Researcher: The target is an HPt (histidine-containing phosphotransfer) domain-containing protein from Propionibacterium's namesake-unrelated genus Propionivibrio.

Target sequence: MNEVKQDAAVRQQESAGTTSTSSALASLRRIRIDEALARFGGDQERYIHWLIEFTEHGPNAAAQIRQAITNGTIDAATKLAHALKGRTGMLGMGELHAICQTLELALRSGDPPLMWLEELETAVDEMRAQITTALGPGR

Starting minibinder: SFKEKMSEADRRALSALKNILERIPDDKGDNDDLYSVIIKQLEKYYERYKKGNEKAEKALEDAKKSKDLDAVKKAIEEIAA

Backbone model:
Amino acid sequence: MNEVKQDAAVRQQESAGTTSTSSALASLRRIRIDEALARFGGDQERYIHWLIEFTEHGPNAAAQIRQAITNGTIDAATKLAHALKGRTGMLGMGELHAICQTLELALRSGDPPLMWLEELETAVDEMRAQITTALGPGR
Amino acid sequence: SFKEKMSEADRRALSALKNILERIPDDKGDNDDLYSVIIKQLEKYYERYKKGNEKAEKALEDAKKSKDLDAVKKAIEEIAA
Repeated sequence: MNEVKQDAAVRQQESAGTTSTSSALASLRRIRIDEALARFGGDQERYIHWLIEFTEHGPNAAAQIRQAITNGTIDAATKLAHALKGRTGMLGMGELHAICQTLELALRSGDPPLMWLEELETAVDEMRAQITTALGPGR
Repeated sequence: SFKEKMSEADRRALSALKNILERIPDDKGDNDDLYSVIIKQLEKYYERYKKGNEKAEKALEDAKKSKDLDAVKKAIEEIAA
């Protein structure tokens, strides 16, 4: 079965961790890699380090924002959203940066933040998952 | 009475989208990501309240294509109507 052999070979190449770092990085979606990499002076290894760090620190930041909103500590939530906005902007995560900006604006204006908080949580988890798949252990 | 009426929470949410839209800085360059996240929220309200409405559908599709202030504002108005 030629199709089965070729599918297995393609899967083997992609899943065996022999795929180049540049190919793995290029597979990421919703990230403006070229713009972000330029901010890192073209240092691909350092950029990848911070992408991997985001898989823990992004979800932790989103959880802290939810906790602050739940506790009624709106100034704390705003500062946390502002910090996450900066981090996602630096990494080229344009959608996440935009969600953090809209969340920050809602918090500062007293508008309901929940729709943006839910969007943030979903987008952070999707970003975590794709980074883990592309750059996690065994790549 | 079979038609789903827009809840107060959802009406406030659409108003909040309009408020955020009015605060987007014009001089910060490309705002495509900001318009895109607002449009993503509008799709949820379109699906819930305006599915099949030709004016709302066109306004939403125009906003998705152009990603500019006027098109997104019109889409909010058509979905909130």

Modeller: Every structure and binding effect here is computed, not measured.

Researcher: The first candidate is K40S. Binder K40, in helix 2, forms salt bridges with target E95 and E119. What happens?

Modeller: It is expected to hurt. Serine only grazes E119, and probably lacks both the reach and the charge that this acidic pair favors.

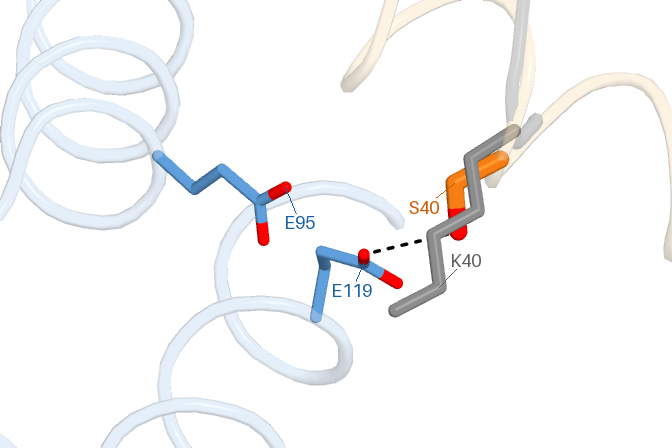
K40S beside target E95 and E119, with the old side chain gray, the new one orange and target residues blue. Dashes in these pictures mark polar contacts in a single prediction; the text goes by what most predictions agree on, which may be fewer bonds.

Researcher: What about N19I in helix 1, where the asparagine brushes target D111?

Modeller: That is expected to hurt too. Isoleucine grazes target L105 instead. Binder I20 gains contact with L105, but binder R23 loses its hydrogen bond to target S109, which may outweigh the gain.

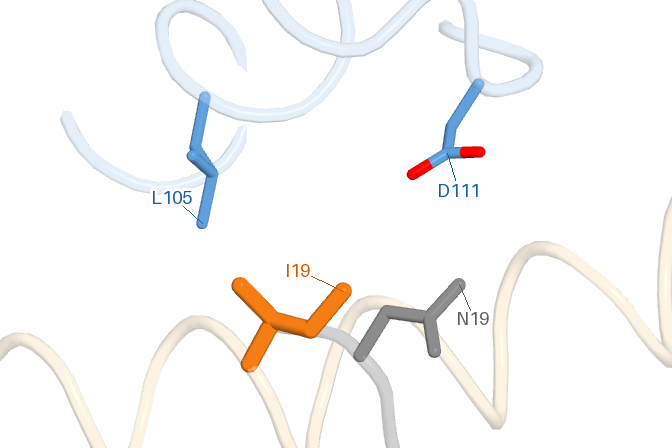
N19I with target L105 and D111.

Researcher: And I20V? This helix 1 isoleucine rests against target T102 and W116.

Modeller: No real difference is expected, so the parent sequence stays. Valine keeps both contacts, suggesting that a smaller side chain with similar branching suffices.

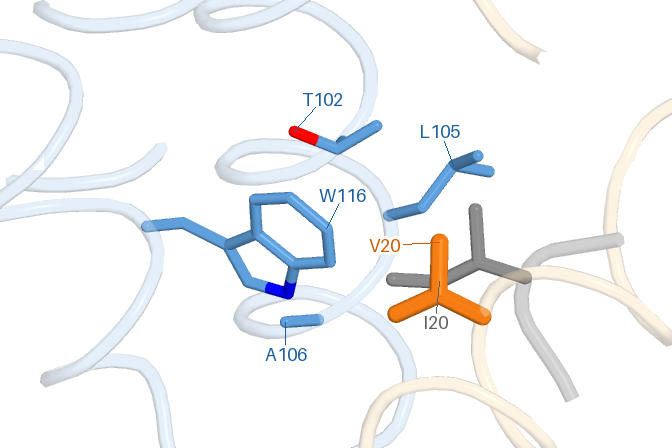
I20V with target T102, L105, A106 and W116.

Researcher: Binder I38, in helix 2, only skims target W116. How does I38D fare?

Modeller: It is expected to hurt badly, and no reliable binding arrangement emerges. A charge here may disrupt the binder's own packing or suit the nonpolar surroundings poorly.

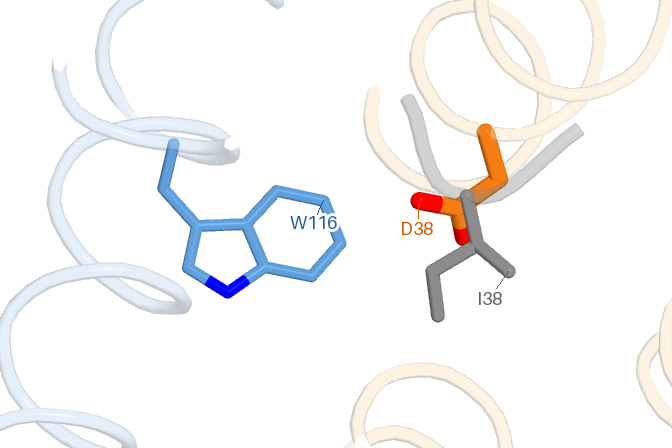
I38D near target W116.

Researcher: What does N19V do to the light contact with target D111?

Modeller: The change is expected to hurt. Valine still brushes D111, but binder I20 loses its packing against target W116. Both nonpolar replacements fare worse, so a polar residue probably suits this spot near an aspartate.

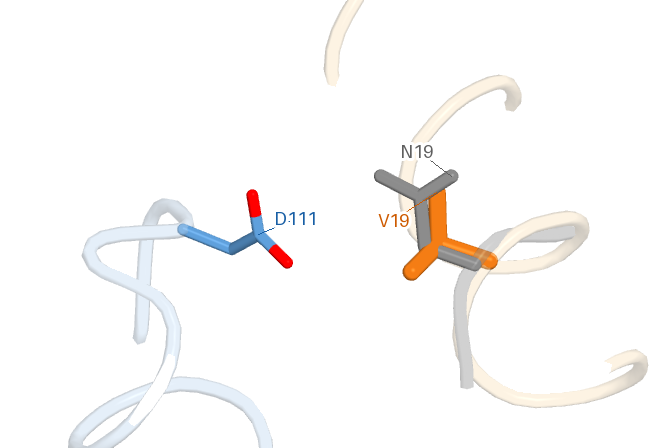
N19V beside target D111.

Researcher: Now I20M with L34R. Binder I20 meets target T102 and W116, while L34, in helix 2, lies against target A98 and Q101.

Modeller: Together they are expected to hurt. Methionine adds target L105 and A106 to its contacts, whereas arginine merely grazes A98. Either could be responsible, but wider contact at position 20 does not ensure a better design.

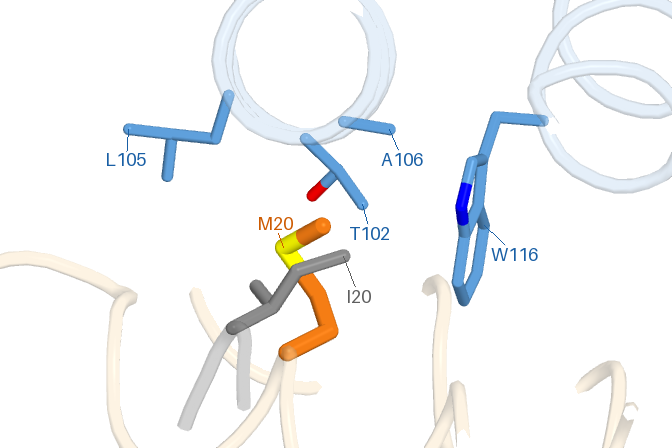
I20M with target T102, L105, A106 and W116.

Researcher: What about D33E with Q41I, both in helix 2? D33 forms a salt bridge with target R32 and touches G94. Q41 packs against target M115 and W116 and hydrogen-bonds to E119.

Modeller: The pair is expected to hurt. Glutamate keeps the aspartate's contacts, but isoleucine retains only W116. The binder shifts, gaining some contacts while its V37 leaves W116 and its R23 loses the bond to target S109. Losing the E119 hydrogen bond may contribute, though neither change is isolated.

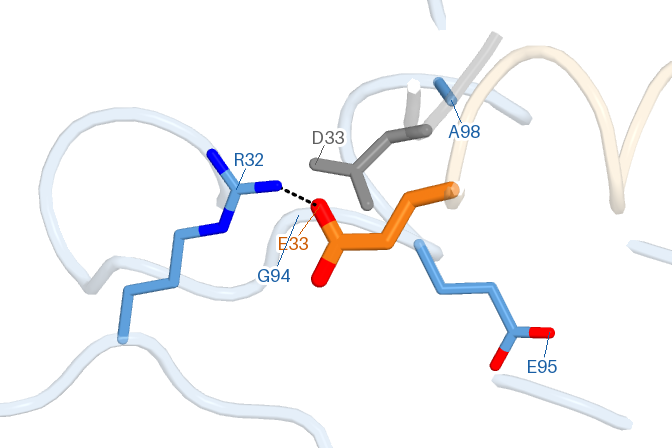
D33E with target R32, G94, E95 and A98.

Researcher: And L17I? This helix 1 leucine sits against target M115 and W116.

Modeller: This one is expected to help, and it becomes the parent sequence. Isoleucine keeps both partners, and binder I20 now reaches target L105. The altered branching may seat the helix better on this hydrophobic patch.

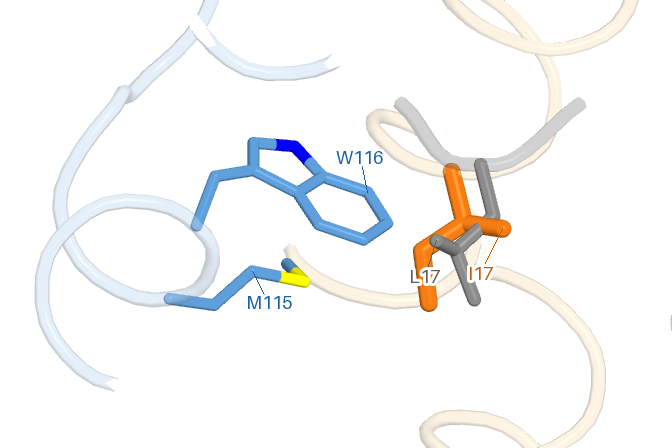
L17I against target M115 and W116.

Researcher: Next is A16G in helix 1. In this parent sequence, the alanine just brushes target P112.

Modeller: It is expected to help and is carried forward. Glycine grazes target D111. Binder A13 gains packing with target M115, and N19 with D111, although binder R23 loses packing with target S109. Removing the methyl group may let the helix settle closer.

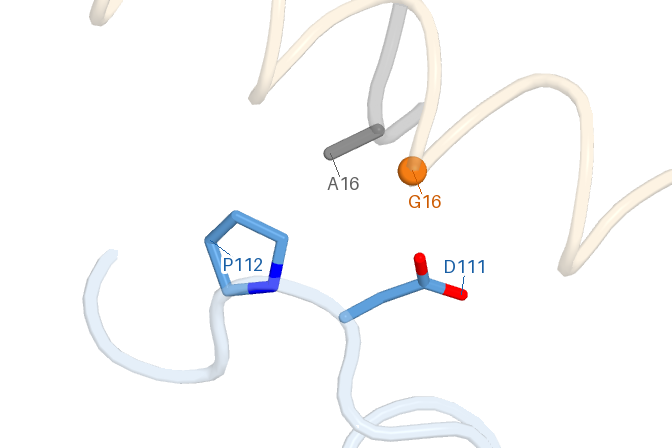
A16G near target D111 and P112.

Researcher: How about P25I with Q41A? Binder P25, in helix 1, has no lasting target contact, and Q41 meets target M115, W116 and E119.

Modeller: The combination is expected to hurt. I25 stays off the target, and alanine keeps M115 and W116 but cannot hydrogen-bond to E119. Binder R12 and I24 gain contacts, while A13, N19 and K40 each lose one. The missing hydrogen bond is again a plausible, unproven cause.

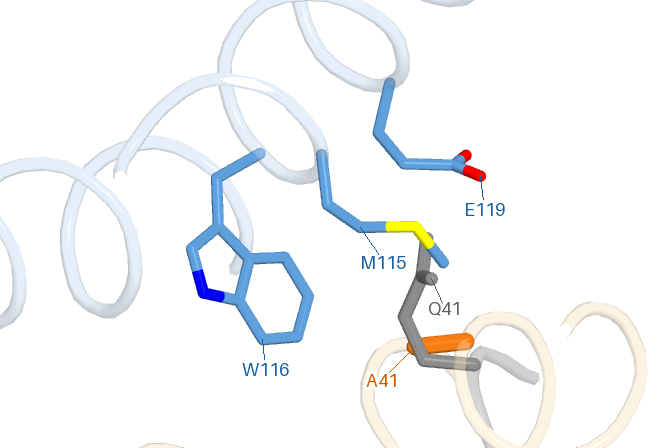
Q41A with target M115, W116 and E119.

Researcher: And P25T with I38D? The proline is off the interface, and the isoleucine lightly touches target T102 and W116.

Modeller: They are expected to hurt severely, with no dependable placement on the target. I38D did the same alone, so it is the likely cause, and we learn little about threonine.

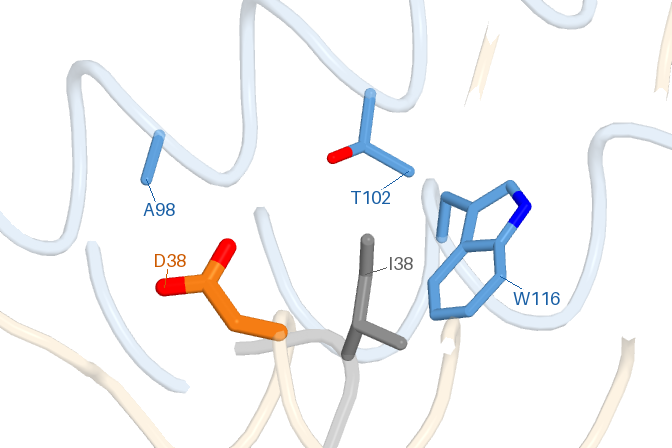
I38D near target A98, T102 and W116.

Researcher: What of P25G with L34A? Again the proline has no steady partner, while the leucine packs against target A98 and Q101.

Modeller: This candidate is expected to help, and both changes enter the parent sequence. G25 makes no steady contact, alanine only skims A98 and Q101, and binder I24 gains packing with target L105. Replacing proline may relax helix 1, or trimming leucine may allow a closer fit, but the effects cannot be separated.

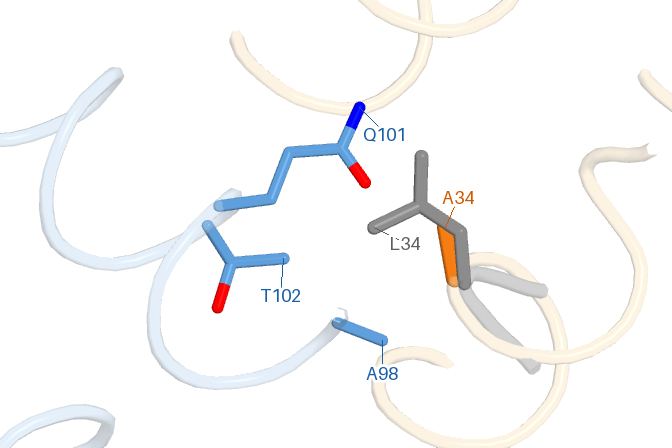
L34A with target A98, Q101 and T102.

Researcher: Now G16A with V37D. Binder G16 grazes target D111 and P112, and V37, in helix 2, nestles against target A98, I99 and W116.

Modeller: Expect these to hurt greatly. The binder is modelled in a different position, with A16 against target E95, and D37 forming a salt bridge with target K85 and a hydrogen bond with Q101. Earlier designs held the original site with A16, so a charge on the hydrophobic patch is the likelier problem.

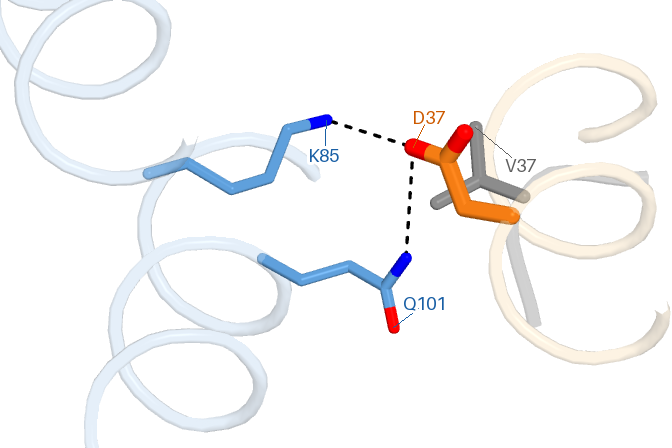
V37D with target K85 and Q101, the old binder overlaid on the new pose.

Researcher: What about G25M with D30Y, in a binder loop? Neither original residue steadily touches the target.

Modeller: They are expected to hurt a great deal. Neither replacement makes steady contact either, so the contacts don't explain it. The binder's own shape may be affected.

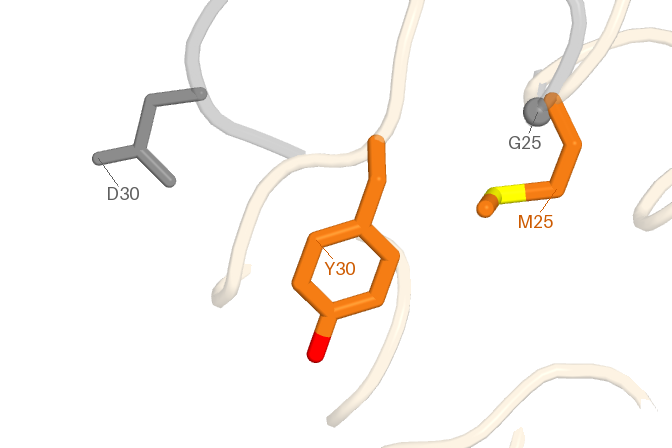
G25M and D30Y, with no target residue close enough to draw.

Researcher: And I20L? Binder I20 now packs against target T102, L105, A106 and W116.

Modeller: It is expected to hurt sharply. Leucine loses T102, and binder R23 loses contact with L105. Since valine was tolerated earlier, branching next to the backbone seems to matter more than size.

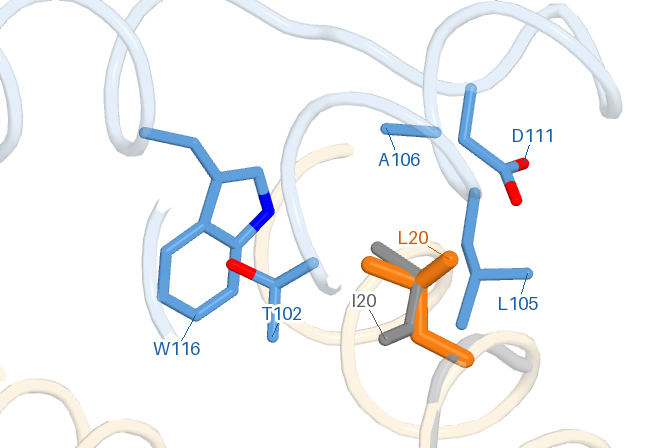
I20L with target T102, L105, A106, D111 and W116.

Researcher: How does K40R fare, given the lysine's salt bridges to target E95 and E119?

Modeller: It is expected to make little difference, so lysine stays. Arginine keeps both bridges, and its lost packing against E119 is picked up by binder Q41. Alongside the serine result, this suggests that a long, positive side chain is what counts.

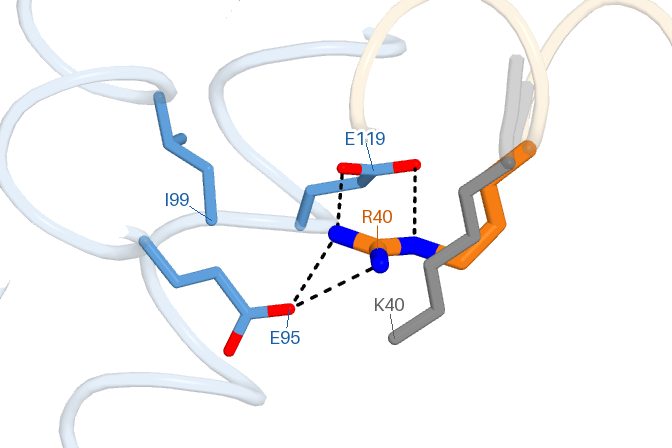
K40R with target E95, I99 and E119.

Researcher: And D33Q, where the aspartate pairs with target R32 and touches G94?

Modeller: That is expected to hurt. Glutamine keeps the G94 contact but loses the salt bridge, so the negative charge probably matters.

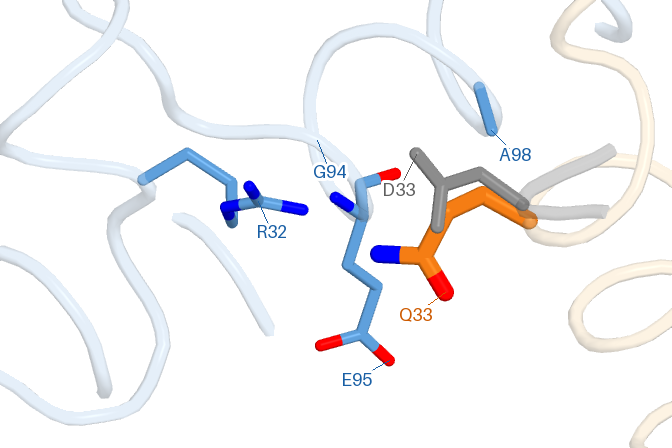
D33Q with target R32, G94, E95 and A98.

Researcher: Which design comes out best overall?

Modeller: The one carrying A16G, L17I, P25G and L34A. It is predicted to bind far better than the start, with a confidently modelled interface.

Final sequence: SFKEKMSEADRRALSGIKNILERIGDDKGDNDDAYSVIIKQLEKYYERYKKGNEKAEKALEDAKKSKDLDAVKKAIEEIAA

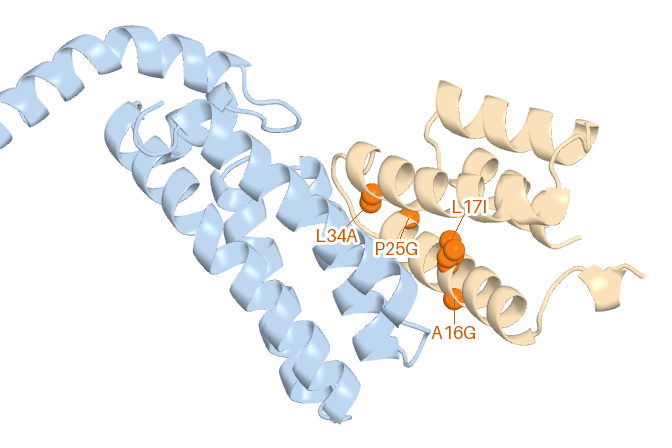
The final complex, with the target pale blue, the binder pale orange and side chains that differ from the start as orange spheres.

Researcher: What does this target want from a binder?

Modeller: The predictions favor nonpolar side chains over the target patch formed by A98, I99, T102, L105, A106, M115 and W116. That means isoleucine at binder position 17, isoleucine or valine at 20 and valine at 37, supported by A13 and I24. Glycine is favored at 16, as is the pairing of G25 with A34.

Around that patch, they favor polar partners: binder D33 for target R32, lysine or arginine at 40 for target E95 and E119, binder Q41 and K44 for E119, and binder N19, which hydrogen-bonds to target D111 in the final model.

They argue against aspartate at binder position 38 and probably 37, leucine at 20, isoleucine or valine at 19, and removing the charge at 33 or 40. Positions off the interface also call for care, since M25 with Y30 fares poorly without steadily touching the target.